Shaping a nanobody against the phosphocarrier protein HPr

How does a binder cover a surface where oily side chains lie right beside charged and polar ones? This site on HPr from Bacillota, built from helices and the neighbouring strands and loops, poses that problem. Nonpolar groups benefit from burial, while polar groups that lose their water need new partners in return.

The target sequence is: MVEKNVTIKNETGLHARPAASLVQFVKKFDESIEIILDNKVADAKSIFNVMSLGISKGTEVTLRVDGENEEKTLEEVFNFIENLAD

The starting nanobody (VHH) is: EVQLVESGGGLVQPGGSLRLSCAASGFTFSDYDLSWVRQAPGKGLEWIGRIDSGGRAYYNPSLQSLVTISRDNSKNTLYLQMNSLRAEDTATYYCAREDVEYEYFRIYWGQGTTVTVSS

Modelled complex:
Amino acid sequence: MVEKNVTIKNETGLHARPAASLVQFVKKFDESIEIILDNKVADAKSIFNVMSLGISKGTEVTLRVDGENEEKTLEEVFNFIENLAD
Amino acid sequence: EVQLVESGGGLVQPGGSLRLSCAASGFTFSDYDLSWVRQAPGKGLEWIGRIDSGGRAYYNPSLQSLVTISRDNSKNTLYLQMNSLRAEDTATYYCAREDVEYEYFRIYWGQGTTVTVSS
């Protein structure tokens, strides 16, 4: 299991279109992928769970990946989030 | 047409257990992930967990010790087993199917079944 902090930089945060793009991207990985804000944990493969976090621009979250290729998957998802567009 | 119908709600005493069911129709049940979500009176929706097409379940960590999600693909039915229920678990419980395609998503909801935990 590996973790890394990432700051959400796009204007709308993890809502609607950016959230759907992230969920679609992460579904191709076999690893468990979670987004953590404070004491709330969202399964990144659930659009409802991701959106329920209420993450806006400027929010720092913890990205957690657990599985066979966890380090590579963490890097790929981190880069995807860093480059999210509205 | 996609239909999800929850059942099994009712009044239960604190510390009790209850199993909810979600009957699915209008789609190939075994091909889809399914989720449970709840809404306590006066509060927002809370994600409980999801179960993938292979039968592996993923949970909200704050609820993981209290709930178990399972599916029976031969009966097109999703289940939520709840144990050690507390008054704060009083809520309407919904099953859902989440579809995500490119920049579009759609969530199919059931009507909900109400669970009341009270003495």

Residues are numbered sequentially along each chain, not by an antibody scheme. All structures and binding effects here are predictions from computer-built interfaces, not measurements.

In the starting model, the binder's framework residues V37, L45, W47 and W109 gather around target F48. Its CDR2 loop faces target D43 and K45, and its CDR3 loop lies across the helices bearing target A20 and I47. Each variant is compared with the parent, meaning the best design so far.

Problem: Would R50→P in the binder's CDR2 be a gain or a loss for binding to the target?

Solution: A loss, by prediction. In the parent, R50 lies against target D43 and K45 and forms a salt bridge with D43. With proline, the binder cannot be placed reliably. Proline has neither the charge nor the reach of arginine, and it restricts the backbone, any of which could contribute. The starting design remains the parent.

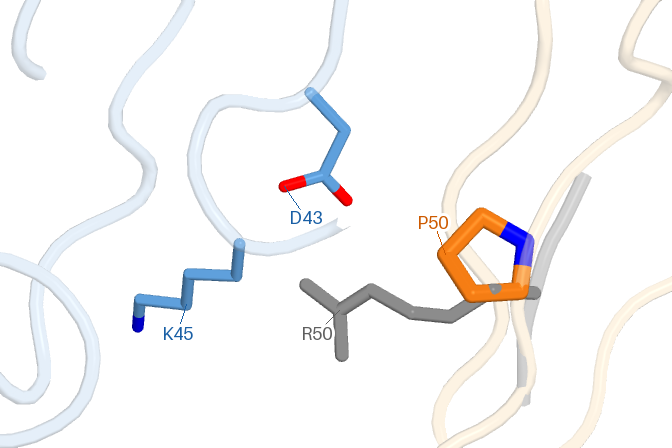
R50→P laid onto the parent's pose near target D43 and K45, with the old side chain gray, the new one orange and target residues blue. Only one of the repeated predictions is pictured each time, with dashes for its possible hydrogen bonds; the text counts only contacts that most of the models share.

Problem: How would you describe the impact of V100→M, in CDR3, on binding?

Solution: Negative, the prediction says. Binder V100 nestles among target A20, V23, Q24 and I47, whereas the methionine variant has no dependable bound arrangement. Both side chains are nonpolar, so the likely difficulty is fitting a longer one into a small hollow. Valine stays.

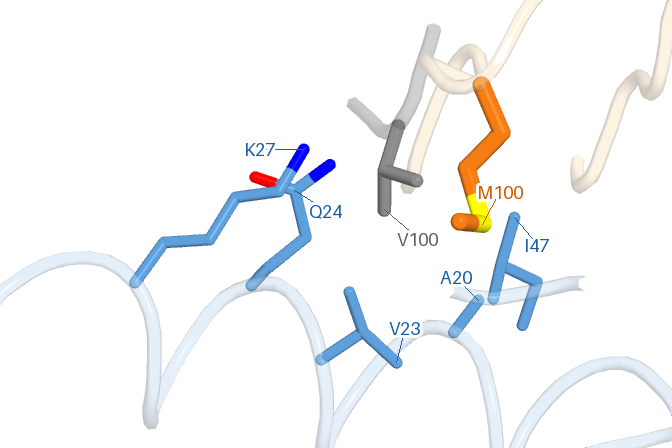
V100→M beside target A20, V23, Q24, K27 and I47.

Problem: Can you tell whether E103→Y, in CDR3, improves the predicted affinity of this binder?

Solution: No, predicted affinity is about steady. Binder E103 rests against target R17 and pairs with its charge. Tyrosine keeps the contact without the salt bridge, while binder Y102 picks up a contact with target S21. These effects may offset each other, or the bridge may be worth little. The change is not kept.

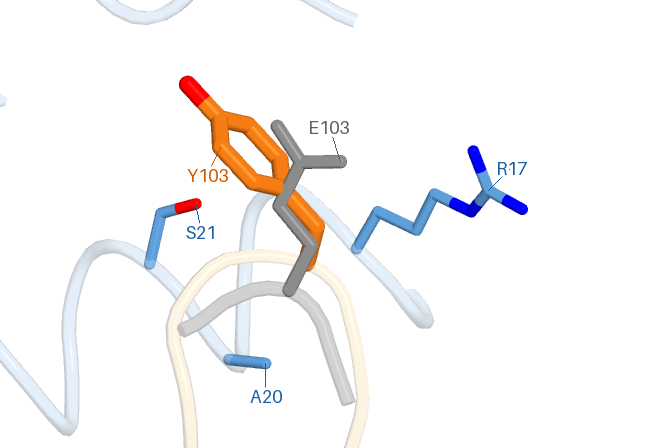
E103→Y with target R17, A20 and S21.

Problem: Does G54→R, in CDR2, compromise recognition of the target?

Solution: No, modelled recognition improves. Glycine makes no lasting contact with the target, but arginine reaches target D30 and forms a salt bridge. A long, positive side chain plausibly brings this acidic loop residue within range. The variant carrying R54 becomes the parent.

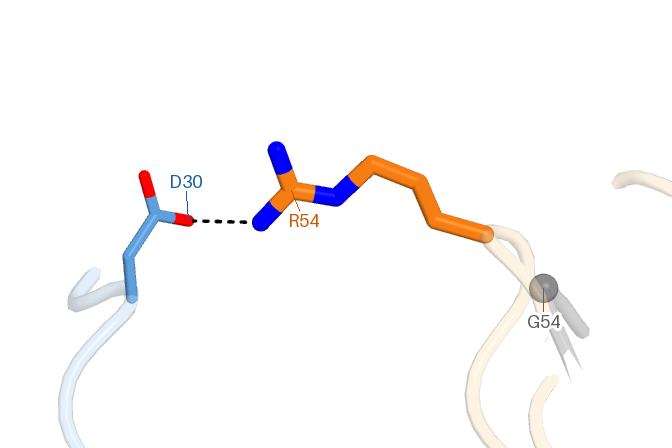
G54→R with target D30.

Problem: Is Y58→H, in CDR2, deleterious to binding of the target?

Solution: No; it is predicted to be advantageous. Tyrosine and histidine each only graze target D43, so the local contacts do not explain the gain. Elsewhere, the salt bridge from binder E103 to target R17, seen at the start but not in this parent, reappears. H58 is carried forward along with R54.

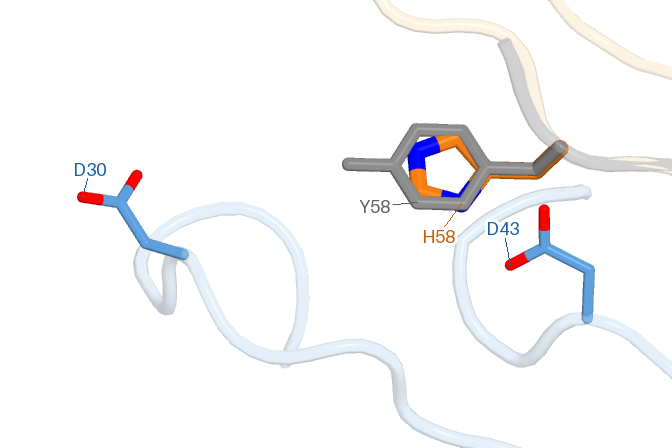
Y58→H near target D30 and D43.

Problem: Would Y104→F, in CDR3, be a gain or a loss for binding?

Solution: Neither one, as computed. The change removes a hydroxyl group from a ring that only brushes target A20, and phenylalanine brushes it in the same way. The hydroxyl seems to do little for this interface. The parent keeps Y104.

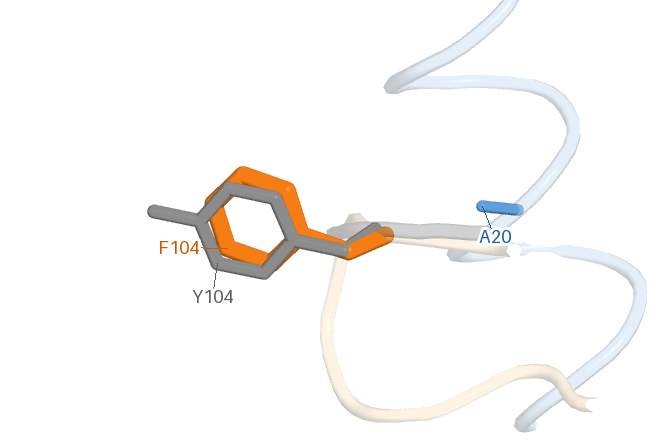
Y104→F next to target A20.

Problem: What impact on binding would you expect from I107→M, in CDR3?

Solution: Strongly negative, most likely. Binder I107 fits against target I47 and F48, and methionine makes only glancing contact with them. The branched shape of isoleucine probably fills this space in a way that a flexible, unbranched chain of similar size does not. I107 is retained.

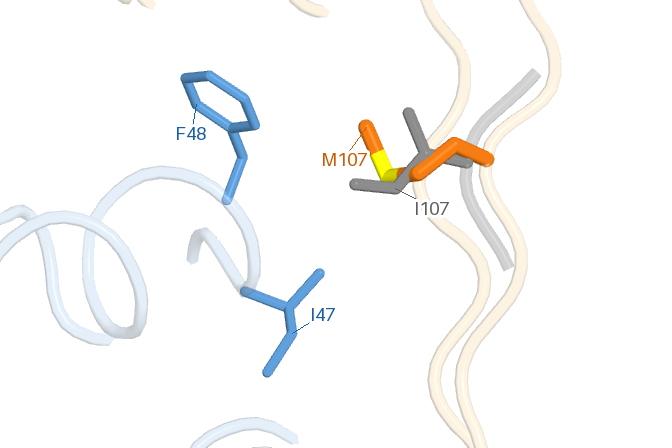
I107→M with target I47 and F48.

Problem: Does V100→D, in CDR3, improve the binder's predicted affinity for the target?

Solution: No, predicted affinity drops sharply. Valine's contacts with target A20, V23, Q24 and I47 give way to a complex too uncertain to interpret. Aspartate would put a charge in a largely nonpolar hollow, where shedding water is probably costly. Taken with the methionine variant, this suggests a need for a side chain both compact and hydrophobic. The parent stands.

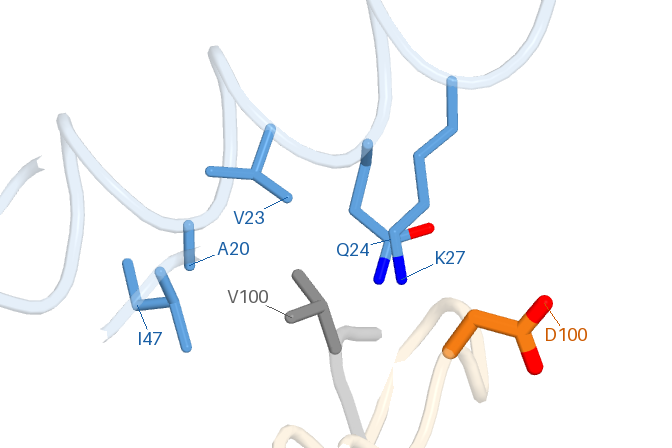
V100→D among target A20, V23, Q24, K27 and I47.

Problem: Does F105→I, in CDR3, compromise recognition of the target?

Solution: Yes, recognition is predicted to be severely compromised. The ring of binder F105 covers a nonpolar patch that includes target A16, I47 and M51, and the isoleucine variant finds no convincing placement. Isoleucine is hydrophobic too, but it presumably cannot span what a broad, flat ring does. F105 stays.

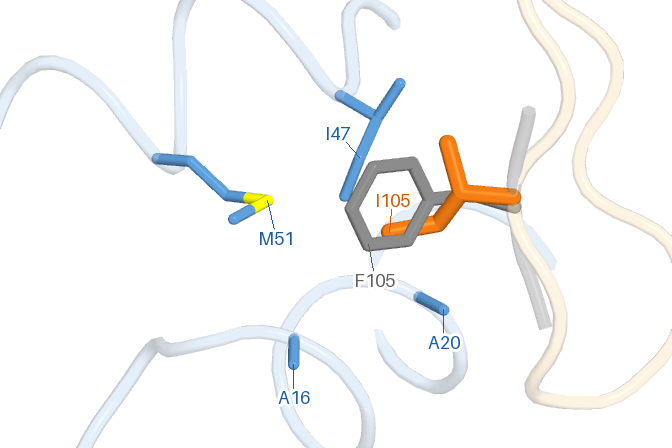
F105→I beside target A16, A20, I47 and M51.

Problem: Is R50→H, in CDR2, deleterious to binding?

Solution: Yes, deleterious in the prediction. Histidine still lies against target K45, but it offers target D43 a hydrogen bond where arginine makes a salt bridge. Being shorter and usually uncharged, it appears to be only a partial substitute. The parent keeps arginine.

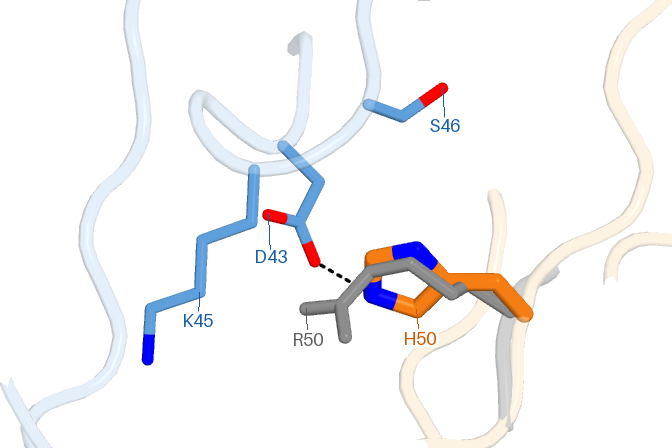
R50→H with target D43, K45 and S46.

Problem: Would I107→K, in CDR3, be a gain or a loss for binding to the target?

Solution: A large predicted loss. Isoleucine sits against target I47 and F48, while lysine leaves the binder's position unresolved. Like methionine, lysine is unbranched, and it also brings a charge toward oily side chains. Shape and polarity may both count against it, and it is set aside.

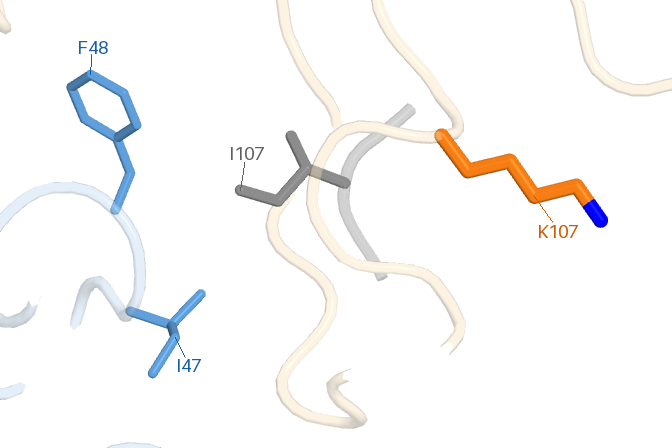
I107→K laid onto the parent's pose, with target I47 and F48.

Problem: How would you describe the impact of E98→L, in CDR3, on binding?

Solution: Very negative, according to the model. Binder E98 lies against target S46 and I47, and it hydrogen bonds to S46 and to the backbone of target I47 and F48. Backbone NH groups at the start of a helix are natural partners for a carboxylate. Leucine gives no trustworthy complex, plausibly because it would cover those groups without bonding to them. E98 remains.

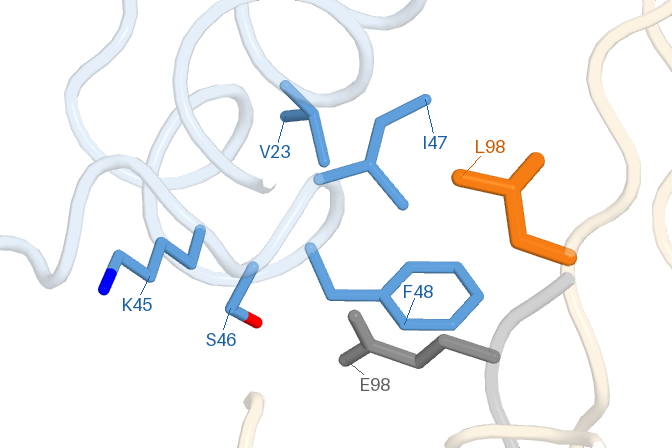
E98→L near target V23, K45, S46, I47 and F48.

Problem: Could you say whether E98→T improves the binder's predicted affinity?

Solution: No, computed affinity falls steeply. Threonine can form hydrogen bonds, yet no well-defined complex emerges. It is shorter than glutamate and neutral, so it probably cannot reproduce the bonds to target S46 and the backbone of I47 and F48. The parent is unchanged.

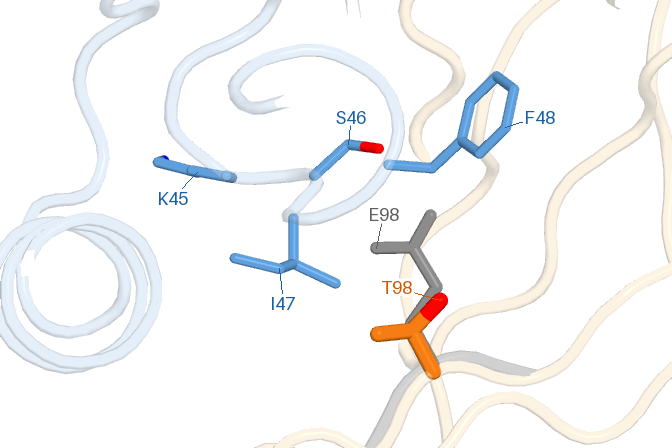
E98→T laid onto the parent's pose, with target K45, S46, I47 and F48.

Problem: Does R50→E, in CDR2, compromise recognition of the target?

Solution: Yes, predicted recognition suffers greatly. Arginine pairs with target D43 and leans on target K45, whereas the glutamate variant has no reliable placement. Reversing the charge likely turns attraction to D43 into repulsion, and the positive K45 nearby does not appear to compensate. R50 is kept.

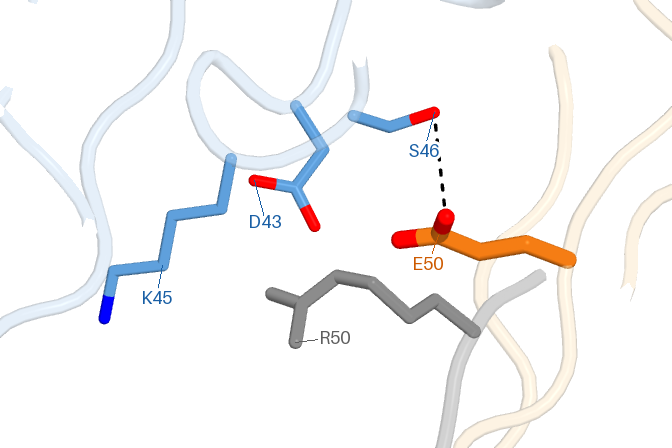
R50→E beside target D43, K45 and S46.

Problem: Is E98→S, in CDR3, deleterious to binding of the target?

Solution: Yes, it is expected to be highly deleterious. Glutamate's hydrogen bonds to target S46, I47 and F48 give way to an uncertain complex. Serine is small enough that crowding is an unlikely cause. What leucine, threonine and serine all lack is a negative charge at glutamate's reach, which may be the essential feature. The parent stands.

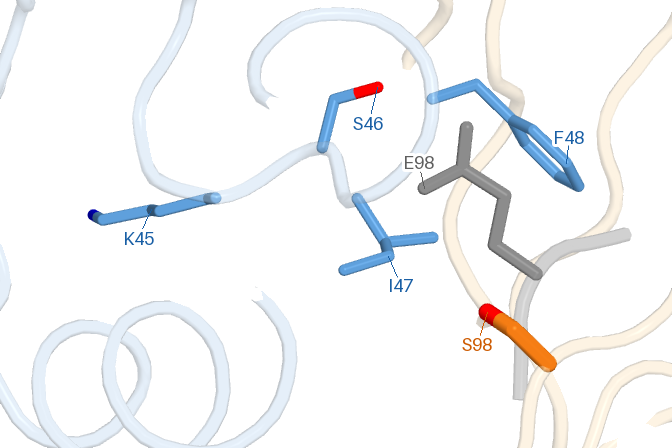
E98→S with target K45, S46, I47 and F48.

Problem: Would R50→L, in CDR2, be a gain or a loss for binding?

Solution: A loss, and a large one by prediction. Leucine settles against target S46, giving up arginine's salt bridge to target D43 and its contact with K45. Nonpolar bulk seems a poor trade for a partner to the aspartate, which histidine at least partly supplies. Arginine stays.

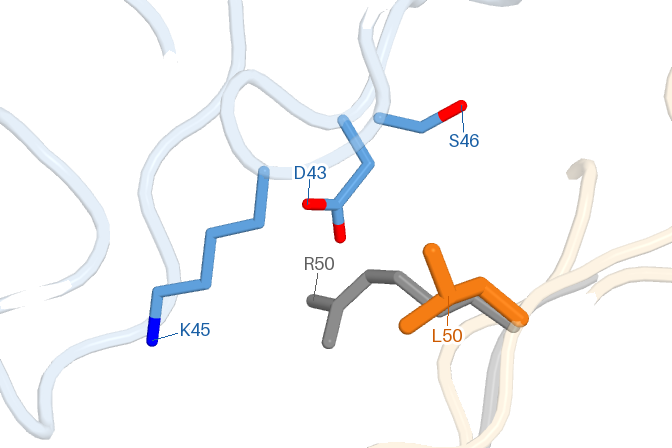
R50→L near target D43, K45 and S46.

Problem: How would you describe the impact of E101→T, in CDR3, on binding?

Solution: Strongly positive, most likely. Glutamate only skims target Q24, and threonine only skims target A20, S21 and Q24. The larger difference is next door, where binder Y102 now lies against target S21, Q24 and F25. Meanwhile, binder E103 loses its close packing with target R17. A shorter, uncharged residue may let the loop seat its tyrosine on the helix, making the benefit indirect. T101 joins R54 and H58 in the new parent.

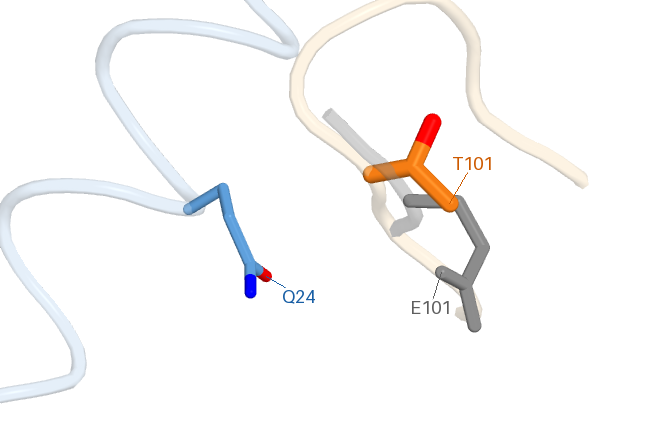
E101→T with target Q24.

Problem: With T101 in place, can you tell whether R50→E improves the binder's predicted affinity?

Solution: No, predicted affinity again drops sharply. In this parent, R50 still bridges to target D43 and touches target K45, and glutamate again leaves the binding arrangement in doubt. The CDR3 change apparently cannot make up for setting like charges together. The variant is dropped.

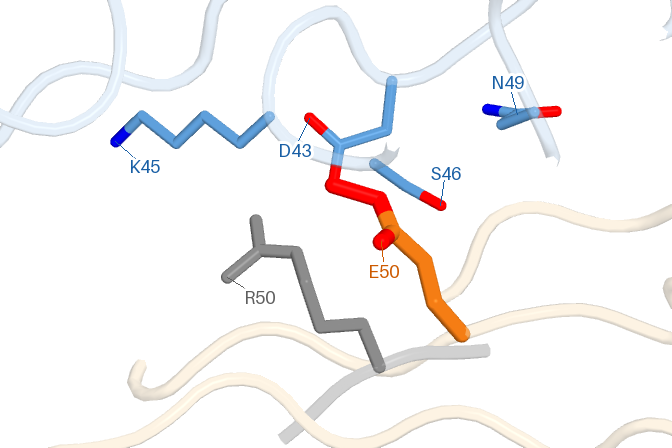
R50→E with target D43, K45, S46 and N49.

Problem: Does Y102→G, in CDR3, compromise recognition of the target?

Solution: Yes, modelled recognition is compromised. The tyrosine's contacts with target S21, Q24 and F25 are replaced by a backbone hydrogen bond to Q24. Binder E103 regains its packing with target R17, but binder F105 loses contact with target A20. The result supports the idea that the seated ring contributes, although glycine's flexibility could also matter. Y102 is retained.

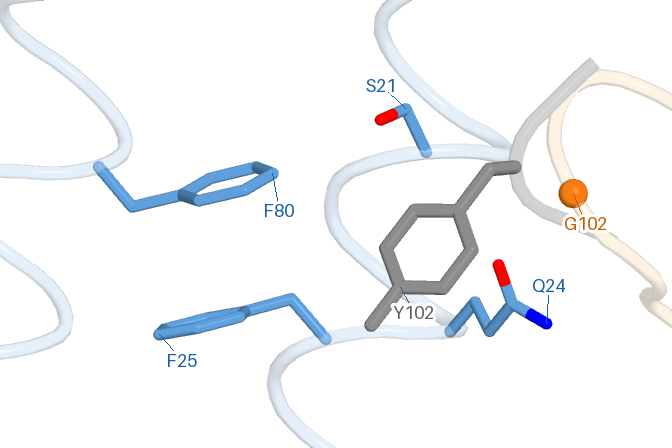
Y102→G beside target S21, Q24, F25 and F80.

The best design of the series carries G54→R/Y58→H/E101→T. It is predicted to bind far better than the starting nanobody, and its interface is modelled with confidence.

Its sequence is: EVQLVESGGGLVQPGGSLRLSCAASGFTFSDYDLSWVRQAPGKGLEWIGRIDSRGRAHYNPSLQSLVTISRDNSKNTLYLQMNSLRAEDTATYYCAREDVTYEYFRIYWGQGTTVTVSS

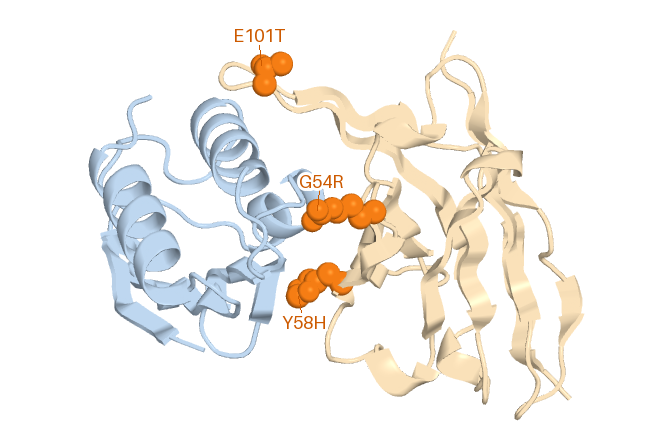
The whole final complex, with the target pale blue, the binder pale orange and the side chains that differ from the start as orange spheres.

What, then, does this target want? The predictions favor closely fitted nonpolar side chains around target I47 and F48: a compact valine at binder position 100, an aromatic ring at 105 and a branched isoleucine at 107. Binder V37, L45, W47 and W109 complete the cover over target F48, though no variant tests them. Beside this core, the predictions favor glutamate at binder position 98 for target S46 and the adjoining backbone, and arginine at binder position 50 for target D43.

At the rim, they favor threonine at binder position 101, with the Y102 ring against target S21, Q24 and F25. They also favor histidine at binder position 58, which rests against target D43 in the final model, and arginine at 54. In that model the salt bridge to target D30 comes from binder R56 instead of R54, so positive charge in this part of CDR2 may matter more than one fixed pairing. Binder positions 103 and 104 each tolerate the replacement tried.

The predictions weigh against putting charges at binder positions 100 and 107, removing or reversing the charge at 50, and replacing the carboxylate at 98. They also weigh against treating hydrophobic residues as interchangeable, since every such swap tried in the core lowers predicted binding.